# Reshaping an antibody against a Rhodobacterales histidine kinase

The target sequence, from a Rhodobacterales histidine kinase: MSALLNHIQAQQDTACKLANVLHAASLLDDVQIAPDAVSRLIGEALTLARNISINLDCVSLPEGAA

The starting antibody Fv: VH: EVQLQQSGPGLVKPSQTLSLTCAISGDSGNPDIVADNWIRQSPSRGLEWLGRTSYDSKWRNDYAVSVKSRITINPDTSKNQFSLQLNSVTPEDTAVYYCARLEIFLSLSEVTLKLEVWGQGTMVTVSS VL: QAVVTQPASVSGSPGQSITISCTGTSSDVRYLYYVSWYQQHPGKAPKLIIYEVTKRPSGISYRFSGSKSGNTASLTISGLQAEDEANYYCSSLYRQQSFGGGTKVTVL

The predicted pose of the binder on its target:
Amino acid sequence: MSALLNHIQAQQDTACKLANVLHAASLLDDVQIAPDAVSRLIGEALTLARNISINLDCVSLPEGAA
Amino acid sequence: EVQLQQSGPGLVKPSQTLSLTCAISGDSGNPDIVADNWIRQSPSRGLEWLGRTSYDSKWRNDYAVSVKSRITINPDTSKNQFSLQLNSVTPEDTAVYYCARLEIFLSLSEVTLKLEVWGQGTMVTVSS
Amino acid sequence: QAVVTQPASVSGSPGQSITISCTGTSSDVRYLYYVSWYQQHPGKAPKLIIYEVTKRPSGISYRFSGSKSGNTASLTISGLQAEDEANYYCSSLYRQQSFGGGTKVTVL
């Protein structure tokens, strides 16, 4: 698998984790049990989203992509 | 597997305080968050959630509006127990009282909410 | 106060399928996402048979299934057996926990 395809797969994996973290935060918010955990999960989601944006910037793409 | 064992008196006089204890034992399935609940059951009101205690960076209690002015739920980690106190009881508080554990699992592939483990029940009669 | 409503009773013959409804009274249908079903035999604590609308705990027969549509969650018991005769309660974990009034299932 090319370096570019490996890089894209890694960002997709991060996006899946982001979706799972937001789902967990939504469930906890709906049942109102763990507001500090909701805040931590939202912070984690923000970090994951920012990392995806950075890693898909053209300066972050692997060299020599065909 | 987690087990809940209840203890406390079955007869309480009006205007006094109902006090029950729920002891926690056994192996957990490693939930990420637990909340320990009190629920009661009477013929007139059916199953009624009273409140819970949970730990999230600090201890937190949530109480049903119907009993909020009279209820206290206390965790005791040193004894692996949690308790219910219901002040100023009347005959309308006569019910079977249950403790129950809500388990929350936050896995990457699945997020689950299970209220599966219940105590055996304690019949509490409020009468002179 | 997300109050849920159940029929008072449902009956069926052995081998039949029956369905118990759990209908919300709130315009906020998110309570449906967290519906659980409990079976209670006389003198015993409620036993969880379905959680999160459709999921079965370990050890619960595949004859028990859950679904939701519109403003209603449903419990279906297929292949009805004598031991299924009990009271069945729906419950939601949305905000503060709530319980339905219960449904007496009778096996004819």
């Amino acid at each position: 698998m090319s370096a570019l395809l490996n890089h894209i797969q890694a960002q997709q994996d991060t996006a899946c984790k982001l979706a799972n973290v937001l789902h967990a935060a939504s469930l906890l918010d709906d049942v109102q049990i763990a507001p500090d955990a909701v805040s931590r999960l939202i912070g984690e989601a923000l970090t994951l989203a920012r990392n995806i944006s950075i890693n898909l910037d053209c300066v972050s793409l692997p060299e020599g992509a065909a | 597997e987690v087990q809940l064992q209840q203890s406390g008196p079955g007869l309480v006089k009006p205007s006094q305080t109902l006090s029950l204890t729920c002891a926690i034992s056994g192996d957990s399935g490693n939930p990420d968050i637990v909340a320990d609940n009190w629920i009661r059951q009477s013929p007139s009101r059916g199953l009624e959630w009273l409140g819970r205690t949970s730990y999230d960076s600090k201890w937190r209690n949530d109480y049903a509006v119907s009993v909020k002015s009279r209820i206290t739920i206390n965790p005791d980690t040193s004894k692996n127990q949690f308790s219910l106190q219901l002040n100023s009881v009347t005959p309308e508080d006569t019910a079977v009282y249950y403790c129950a554990r809500l388990e929350i699992f936050l896995s990457l592939s699945e997020v689950t909410l299970k209220l599966e483990v219940w105590g055996q029940g304690t019949m509490v009669t409020v009468s002179s | 106060q997300a109050v849920v409503t159940q029929p008072a009773s449902v009956s069926g013959s052995p081998g039949q399928s029956i369905t118990i409804s759990c209908t919300g009274t709130s315009s906020d249908v998110r309570y449906l996402y967290y519906v659980s079903w409990y079976q209670q035999h006389p003198g015993k604590a409620p036993k969880l048979i379905i959680y999160e609308v459709t999921k079965r705990p370990s050890g619960i027969s595949y004859r028990f299934s859950g679904s939701k549509s519109g403003n209603t969650a449903s419990l279906t018991i297929s292949g009805l057996q004598a031991e299924d005769e009990a009271n069945y309660y729906c419950s939601s974990l949305y905000r503060q926990q709530s319980f339905g009034g219960g449904t007496k299932v009778t096996v004819l």

The site spans two helices and their connecting loop. Hydrophobic Ala24, Leu27, Leu28, Val31 and Ile33 lie alongside charged Asp30, Asp36 and Arg40. Antibody residues are marked HC (heavy chain) or LC (light chain), and unmarked residues belong to the target. Numbering is sequential along each chain.

All structures and binding outcomes here are computational predictions, not assay results. Each variant is built on and compared with the parent, the best design so far.

## HC Ser109Val and LC Tyr94Phe/Arg95His

This variant is predicted to be about as good a binder as the parent. In CDR-L3, LC Phe94 rests against Asp30 without needing a hydroxyl. LC His95 keeps the contact with Gln32 and the hydrogen bond to Asp30, which joins backbones and so need not depend on arginine. HC Val109, like the serine, only grazes Asn20. The parent stays.

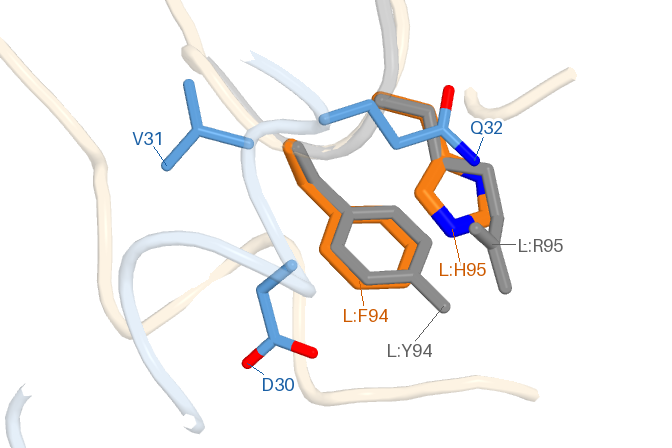
LC Tyr94Phe/Arg95His beside Asp30, Val31 and Gln32, with old side chains gray, new ones orange and target residues blue. Here and below, any dashes link polar atoms that lie close in one sampled model; the text goes by what most predictions agree on, which may be fewer bonds.

## HC Arg52Thr/Asp56Ser and LC Arg95Met

The computed effect of these changes on binding is neutral, and they are not kept. In CDR-H2, HC Thr52 loses arginine's hydrogen bonds to the Val31 and Gln32 backbone. HC Ser56 gives up a salt bridge to Arg40, but replaces a close approach of like charges at Asp36 with a hydrogen bond, which may compensate. LC Met95 preserves arginine's contacts.

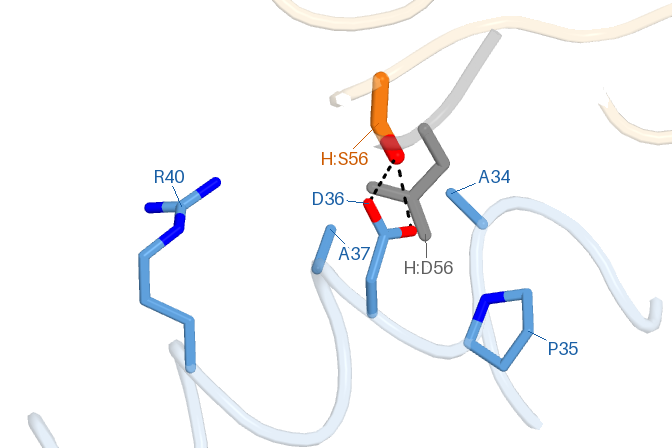
HC Asp56Ser near Asp36 and Arg40.

## HC Arg60Tyr and LC Tyr33Lys

This variant is predicted to bind the target better. HC Tyr60 still lies against Pro35 and adds a hydrogen bond to Asp36. In CDR-L1, where tyrosine made no lasting contact, LC Lys33 forms a salt bridge with Asp30 as LC Arg30 loses its own. Both changes give a target carboxylate a suitable partner, so either could explain the gain. This becomes the parent.

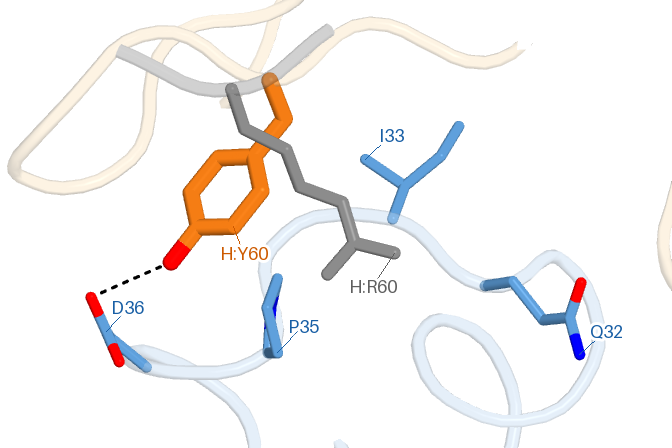
HC Arg60Tyr beside Pro35 and Asp36.

## HC Ile33Val/Asp56Asn/Leu108Gly

With these changes, predicted binding goes down. The shorter HC Val33 in CDR-H1 hardly reaches Leu28 and Ala34, where isoleucine was nestled. HC Asn56 retains contact with Ala34 but loses the Arg40 salt bridge and the hydrogen bonds to the Asp36 and Ala37 backbone. HC Gly108 drops a backbone bond to Asn20. Any of these losses could matter.

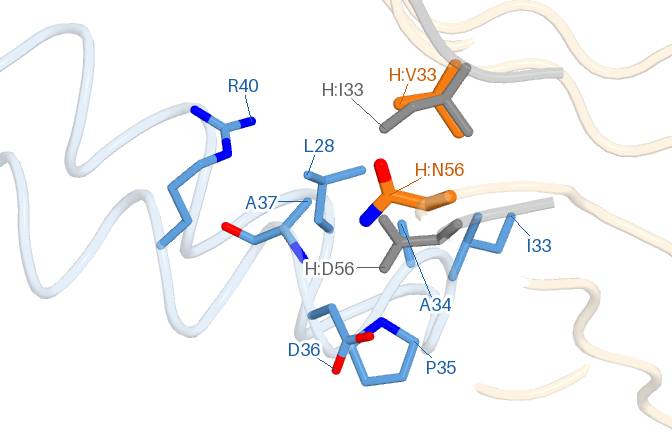
HC Ile33Val/Asp56Asn with Leu28, Ala34, Asp36 and Arg40.

## HC Asp56Leu and LC Tyr94Thr

The sequence containing these changes is expected to bind far more loosely. It cannot be placed reliably on the target, so there are no new contacts to interpret. Chemically, leucine cannot reproduce the polar bonds of HC Asp56, and threonine lacks the ring that LC Tyr94 sets against Asp30.

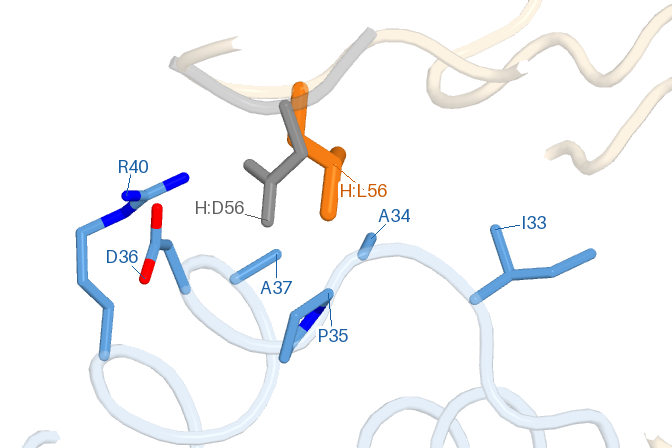
HC Asp56Leu, overlaid on the parent's pose, near Ala34, Asp36 and Arg40.

## HC Val111Phe and LC Tyr94Lys

This variant is modelled as a worse binder than the parent. In CDR-H3, HC Val111 fits against His23, Ala24 and Leu27; the bulkier phenylalanine meets Leu27 and Leu28 instead, and HC Ile104 loses target Ile33. LC Lys94 scarcely reaches Asp30, suggesting that an opposite charge helps little unless it is well placed.

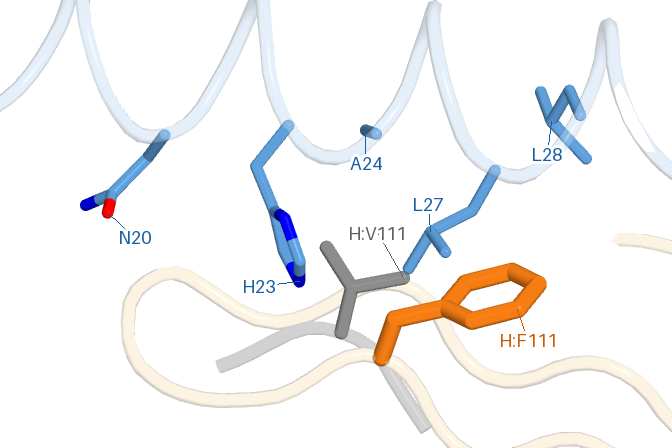
HC Val111Phe among His23, Ala24, Leu27 and Leu28.

## HC Asp56Lys/Tyr60Phe/Ile104Arg

The predicted effect of this trio on binding is negative. HC Lys56 puts a positive charge near Arg40, where aspartate made a salt bridge. HC Phe60 keeps Pro35 but has no hydroxyl to offer Asp36, and HC Arg104 gives up isoleucine's hydrophobic contacts with Leu28 and target Ile33. Each is a plausible cost.

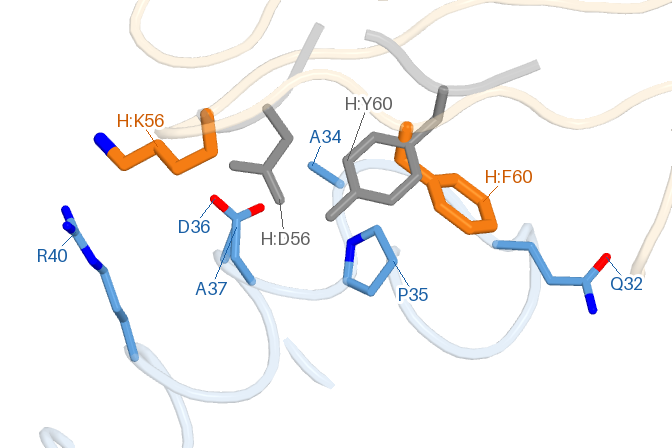
HC Asp56Lys/Tyr60Phe around Pro35, Asp36 and Arg40.

## HC Asp56Tyr/Ile104Tyr/Leu108Tyr

The triple tyrosine variant is computed to bind the target worse. HC Tyr108 gains contacts with Lys17 and Val21 and a hydrogen bond to Glu44. However, HC Tyr56 trades the Arg40 salt bridge for a hydrogen bond and stops bonding to the target backbone, while HC Tyr104 loses Leu28. The added contacts apparently do not repay these losses.

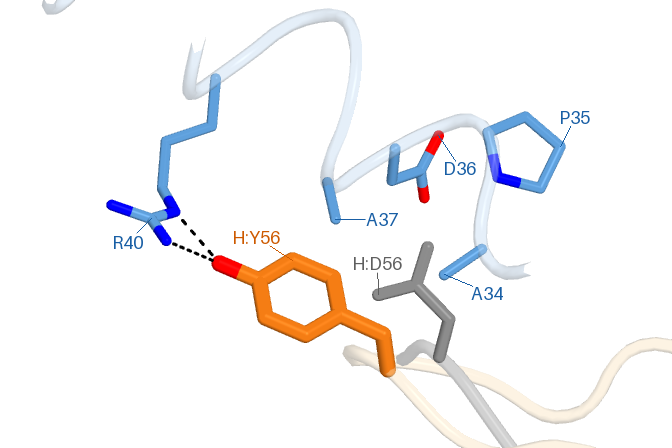
HC Asp56Tyr beside Ala34, Asp36, Ala37 and Arg40.

## HC Ala35Pro and LC Tyr34Phe

With this pair, modelled binding goes down. LC Phe34 stays on Leu27 but lacks the hydroxyl that bonded to Asp30. HC Pro35 meets target Ile33 more fully than alanine did, yet nearby HC Ile33 comes away from Leu28 and Ala34, perhaps because proline reshapes CDR-H1.

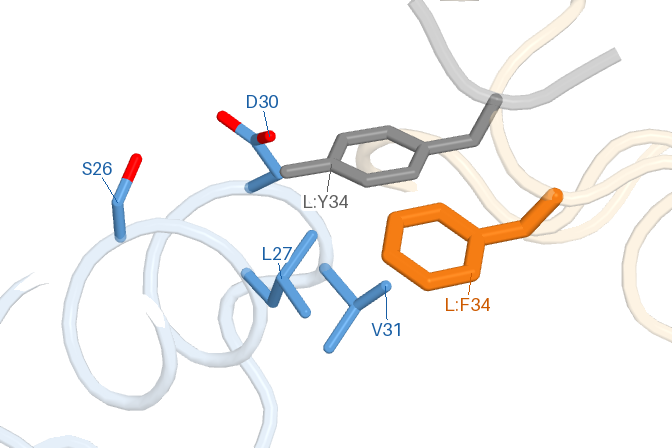
LC Tyr34Phe with Leu27, Asp30 and Val31.

## HC Ile33Ala/Ser109Arg/Leu113Glu

The sequence carrying these changes is predicted to bind more loosely. HC Ala33 only brushes Leu28 and Ala34, and HC Arg109 finds no stable partner. HC Glu113 abandons leucine's contacts with Leu27 and Val31, a hydrophobic surface that probably suits a carboxylate poorly. The salt bridge from HC Asp56 to Arg40 also disappears.

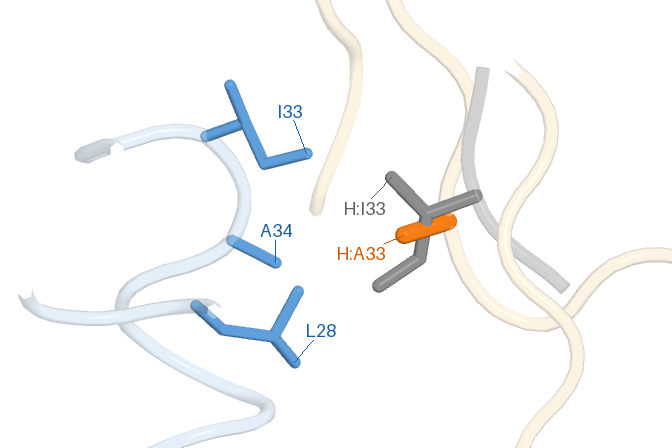
HC Ile33Ala facing target Leu28, Ile33 and Ala34.

## HC Ile104Thr/Phe105Thr/Leu113Val

This variant is predicted to be a better binder than the parent. The changed residues' own contacts do not explain why: HC Thr104 touches Leu28 and target Ile33 less than isoleucine did, HC position 105 remains without a stable contact, and HC Val113 keeps Leu27 and Val31.

Smaller side chains may let CDR-H3 settle differently, since HC Leu106 gains Leu28 and HC Ser107 makes a backbone hydrogen bond to Asn20. All three changes carry forward.

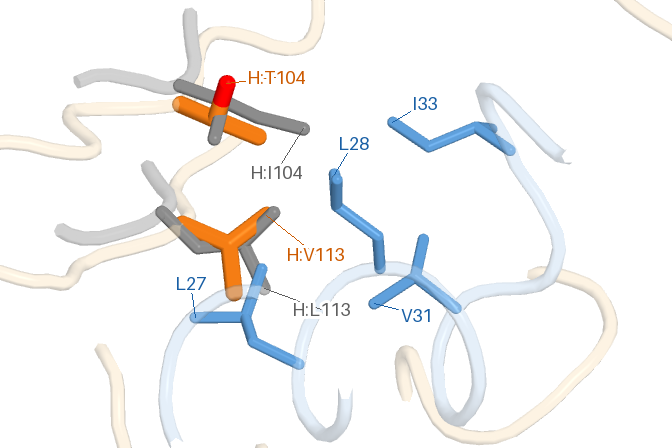
HC Ile104Thr/Leu113Val near target Leu27, Leu28, Val31 and Ile33.

## LC Tyr34Ser/Tyr94Lys

The computed effect of this pair on binding is strongly negative. Both tyrosines lay against Asp30, and LC Tyr34 also hydrogen-bonded to it and covered Leu27. Their replacements merely skim the target. Serine has a hydroxyl too, but probably lacks the reach to use it here.

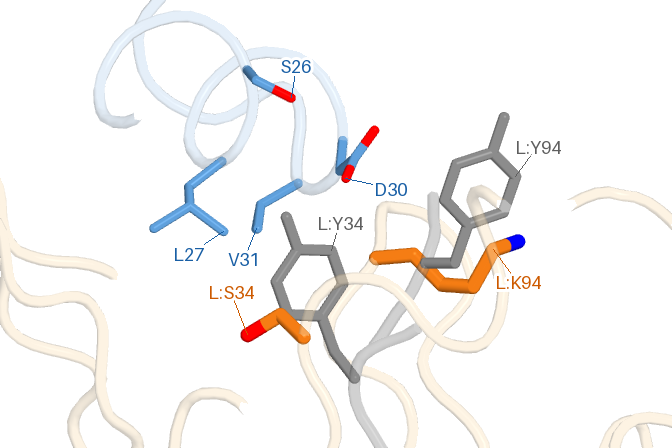
LC Tyr34Ser/Tyr94Lys around Leu27, Asp30 and Val31.

## HC Ile33Pro/Arg52Lys/Leu108Met

This variant is expected to bind the target better, and it becomes the parent. Flexible HC Met108 lies along Lys17 and Asn20, replacing a backbone hydrogen bond with packing. HC Pro33 preserves the contacts with target Leu28, Ile33 and Ala34. HC Lys52 stays on target Ile33 but loses arginine's bonds to the backbone, while LC Arg95 gains one to the Asp29 backbone. The new packing may help, though no change is tested alone.

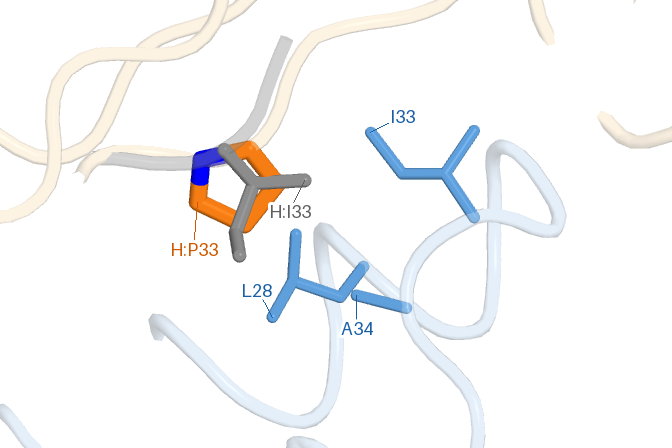
HC Ile33Pro facing target Leu28, Ile33 and Ala34.

## HC Asp56Met/Val111His and LC Leu93Ile

With these changes, predicted binding falls steeply. HC Met56 touches Ala34, Asp36 and Ala37 but makes none of aspartate's polar bonds. HC His111 gains hydrogen bonds to Asn20 and His23 while leaving Leu27, and LC Ile93 makes firmer contact with Val31. The lost interactions appear to matter more than the new ones.

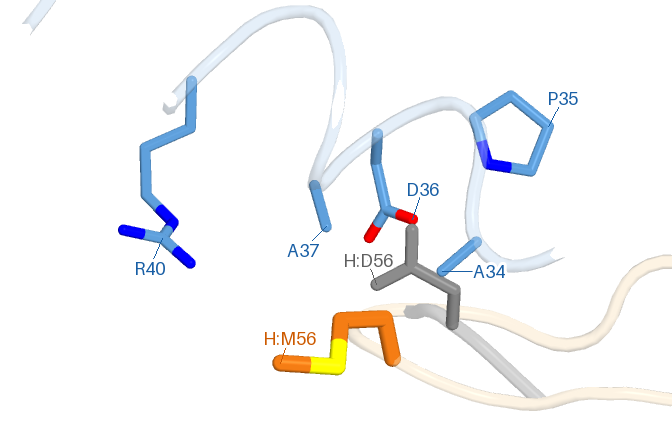
HC Asp56Met beside Ala34, Asp36, Ala37 and Arg40.

## HC Thr104Ile/Val111Pro and LC Gln96Arg

The sequence with these changes is modelled to bind more loosely. Restored HC Ile104 packs against target Leu27, Leu28 and Ile33, but HC Pro111 loses Leu27 and HC Ser107 loses its bond to Asn20. Proline, the larger isoleucine or both may unsettle CDR-H3. LC Arg96, like glutamine, only grazes Gln32.

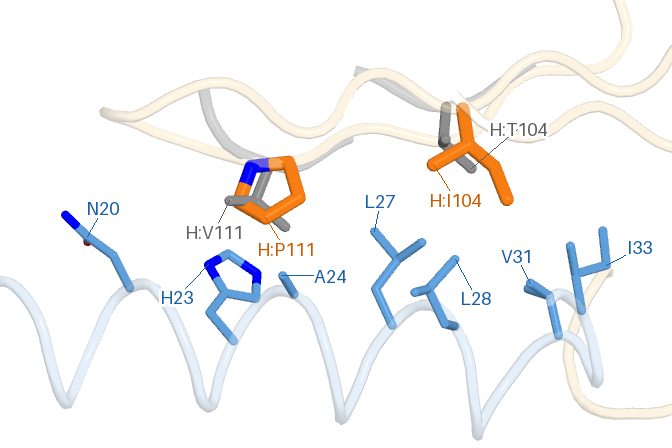
HC Thr104Ile/Val111Pro near His23, Ala24, Leu27 and Leu28.

## HC Met108His and LC Tyr34Ile/Arg95Asn

This variant is predicted to be a worse binder than the parent. HC His108 loses methionine's packing along Lys17 and Asn20. LC Ile34 still touches Asp30, but the hydrogen bond and the Leu27 contact are gone. The shorter LC Asn95 keeps its backbone bond to Asp30 while losing Asp29 and Gln32. All three may contribute.

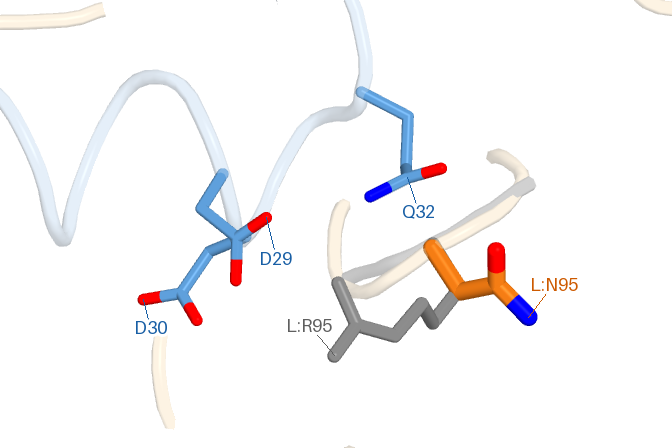
LC Arg95Asn with Asp29, Asp30 and Gln32.

## The resulting design

The best design overall combines HC Ile33Pro/Arg52Lys/Arg60Tyr/Ile104Thr/Phe105Thr/Leu108Met/Leu113Val with LC Tyr33Lys. It is predicted to bind far better than the starting antibody, with a confidently modelled interface.

Its sequence: VH: EVQLQQSGPGLVKPSQTLSLTCAISGDSGNPDPVADNWIRQSPSRGLEWLGKTSYDSKWYNDYAVSVKSRITINPDTSKNQFSLQLNSVTPEDTAVYYCARLETTLSMSEVTVKLEVWGQGTMVTVSS VL: QAVVTQPASVSGSPGQSITISCTGTSSDVRYLKYVSWYQQHPGKAPKLIIYEVTKRPSGISYRFSGSKSGNTASLTISGLQAEDEANYYCSSLYRQQSFGGGTKVTVL

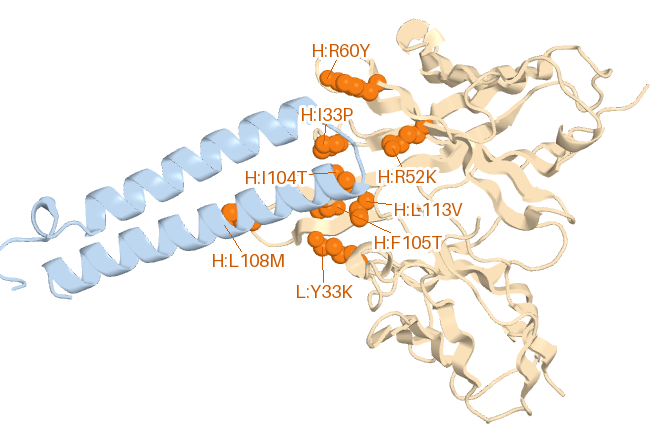
The whole complex, with the target pale blue, the antibody pale orange and side chains that differ from the start as orange spheres.

## What this target wants

Because every variant combines changes, preferences at single positions are inferences. On the hydrophobic patch, the predictions favor modestly sized nonpolar side chains: HC Pro33 or Ile33 and HC Leu106 against Leu28, and HC Val111 and Val113 against Leu27. HC Met108 extends the interface to Lys17, and threonine suits HC positions 104 and 105 despite making little contact.

Around Asp30, they favor a positive charge at LC 33, tyrosine at LC 34, an aromatic ring at LC 94 and a backbone hydrogen bond from LC 95. On the second helix, HC Tyr60 offers Asp36 a hydroxyl, while HC Asp56 bonds to the backbone and pairs with Arg40. Serine is tolerated at HC 56 in one combination, but every other replacement tried belongs to a variant with weaker predicted binding.

The predictions argue against trimming HC 33 to valine or alanine, replacing HC Val111, putting charges at HC 104 or 113, and removing the aromatic rings around Asp30. They also favor preserving these well-matched interactions over simply adding contacts.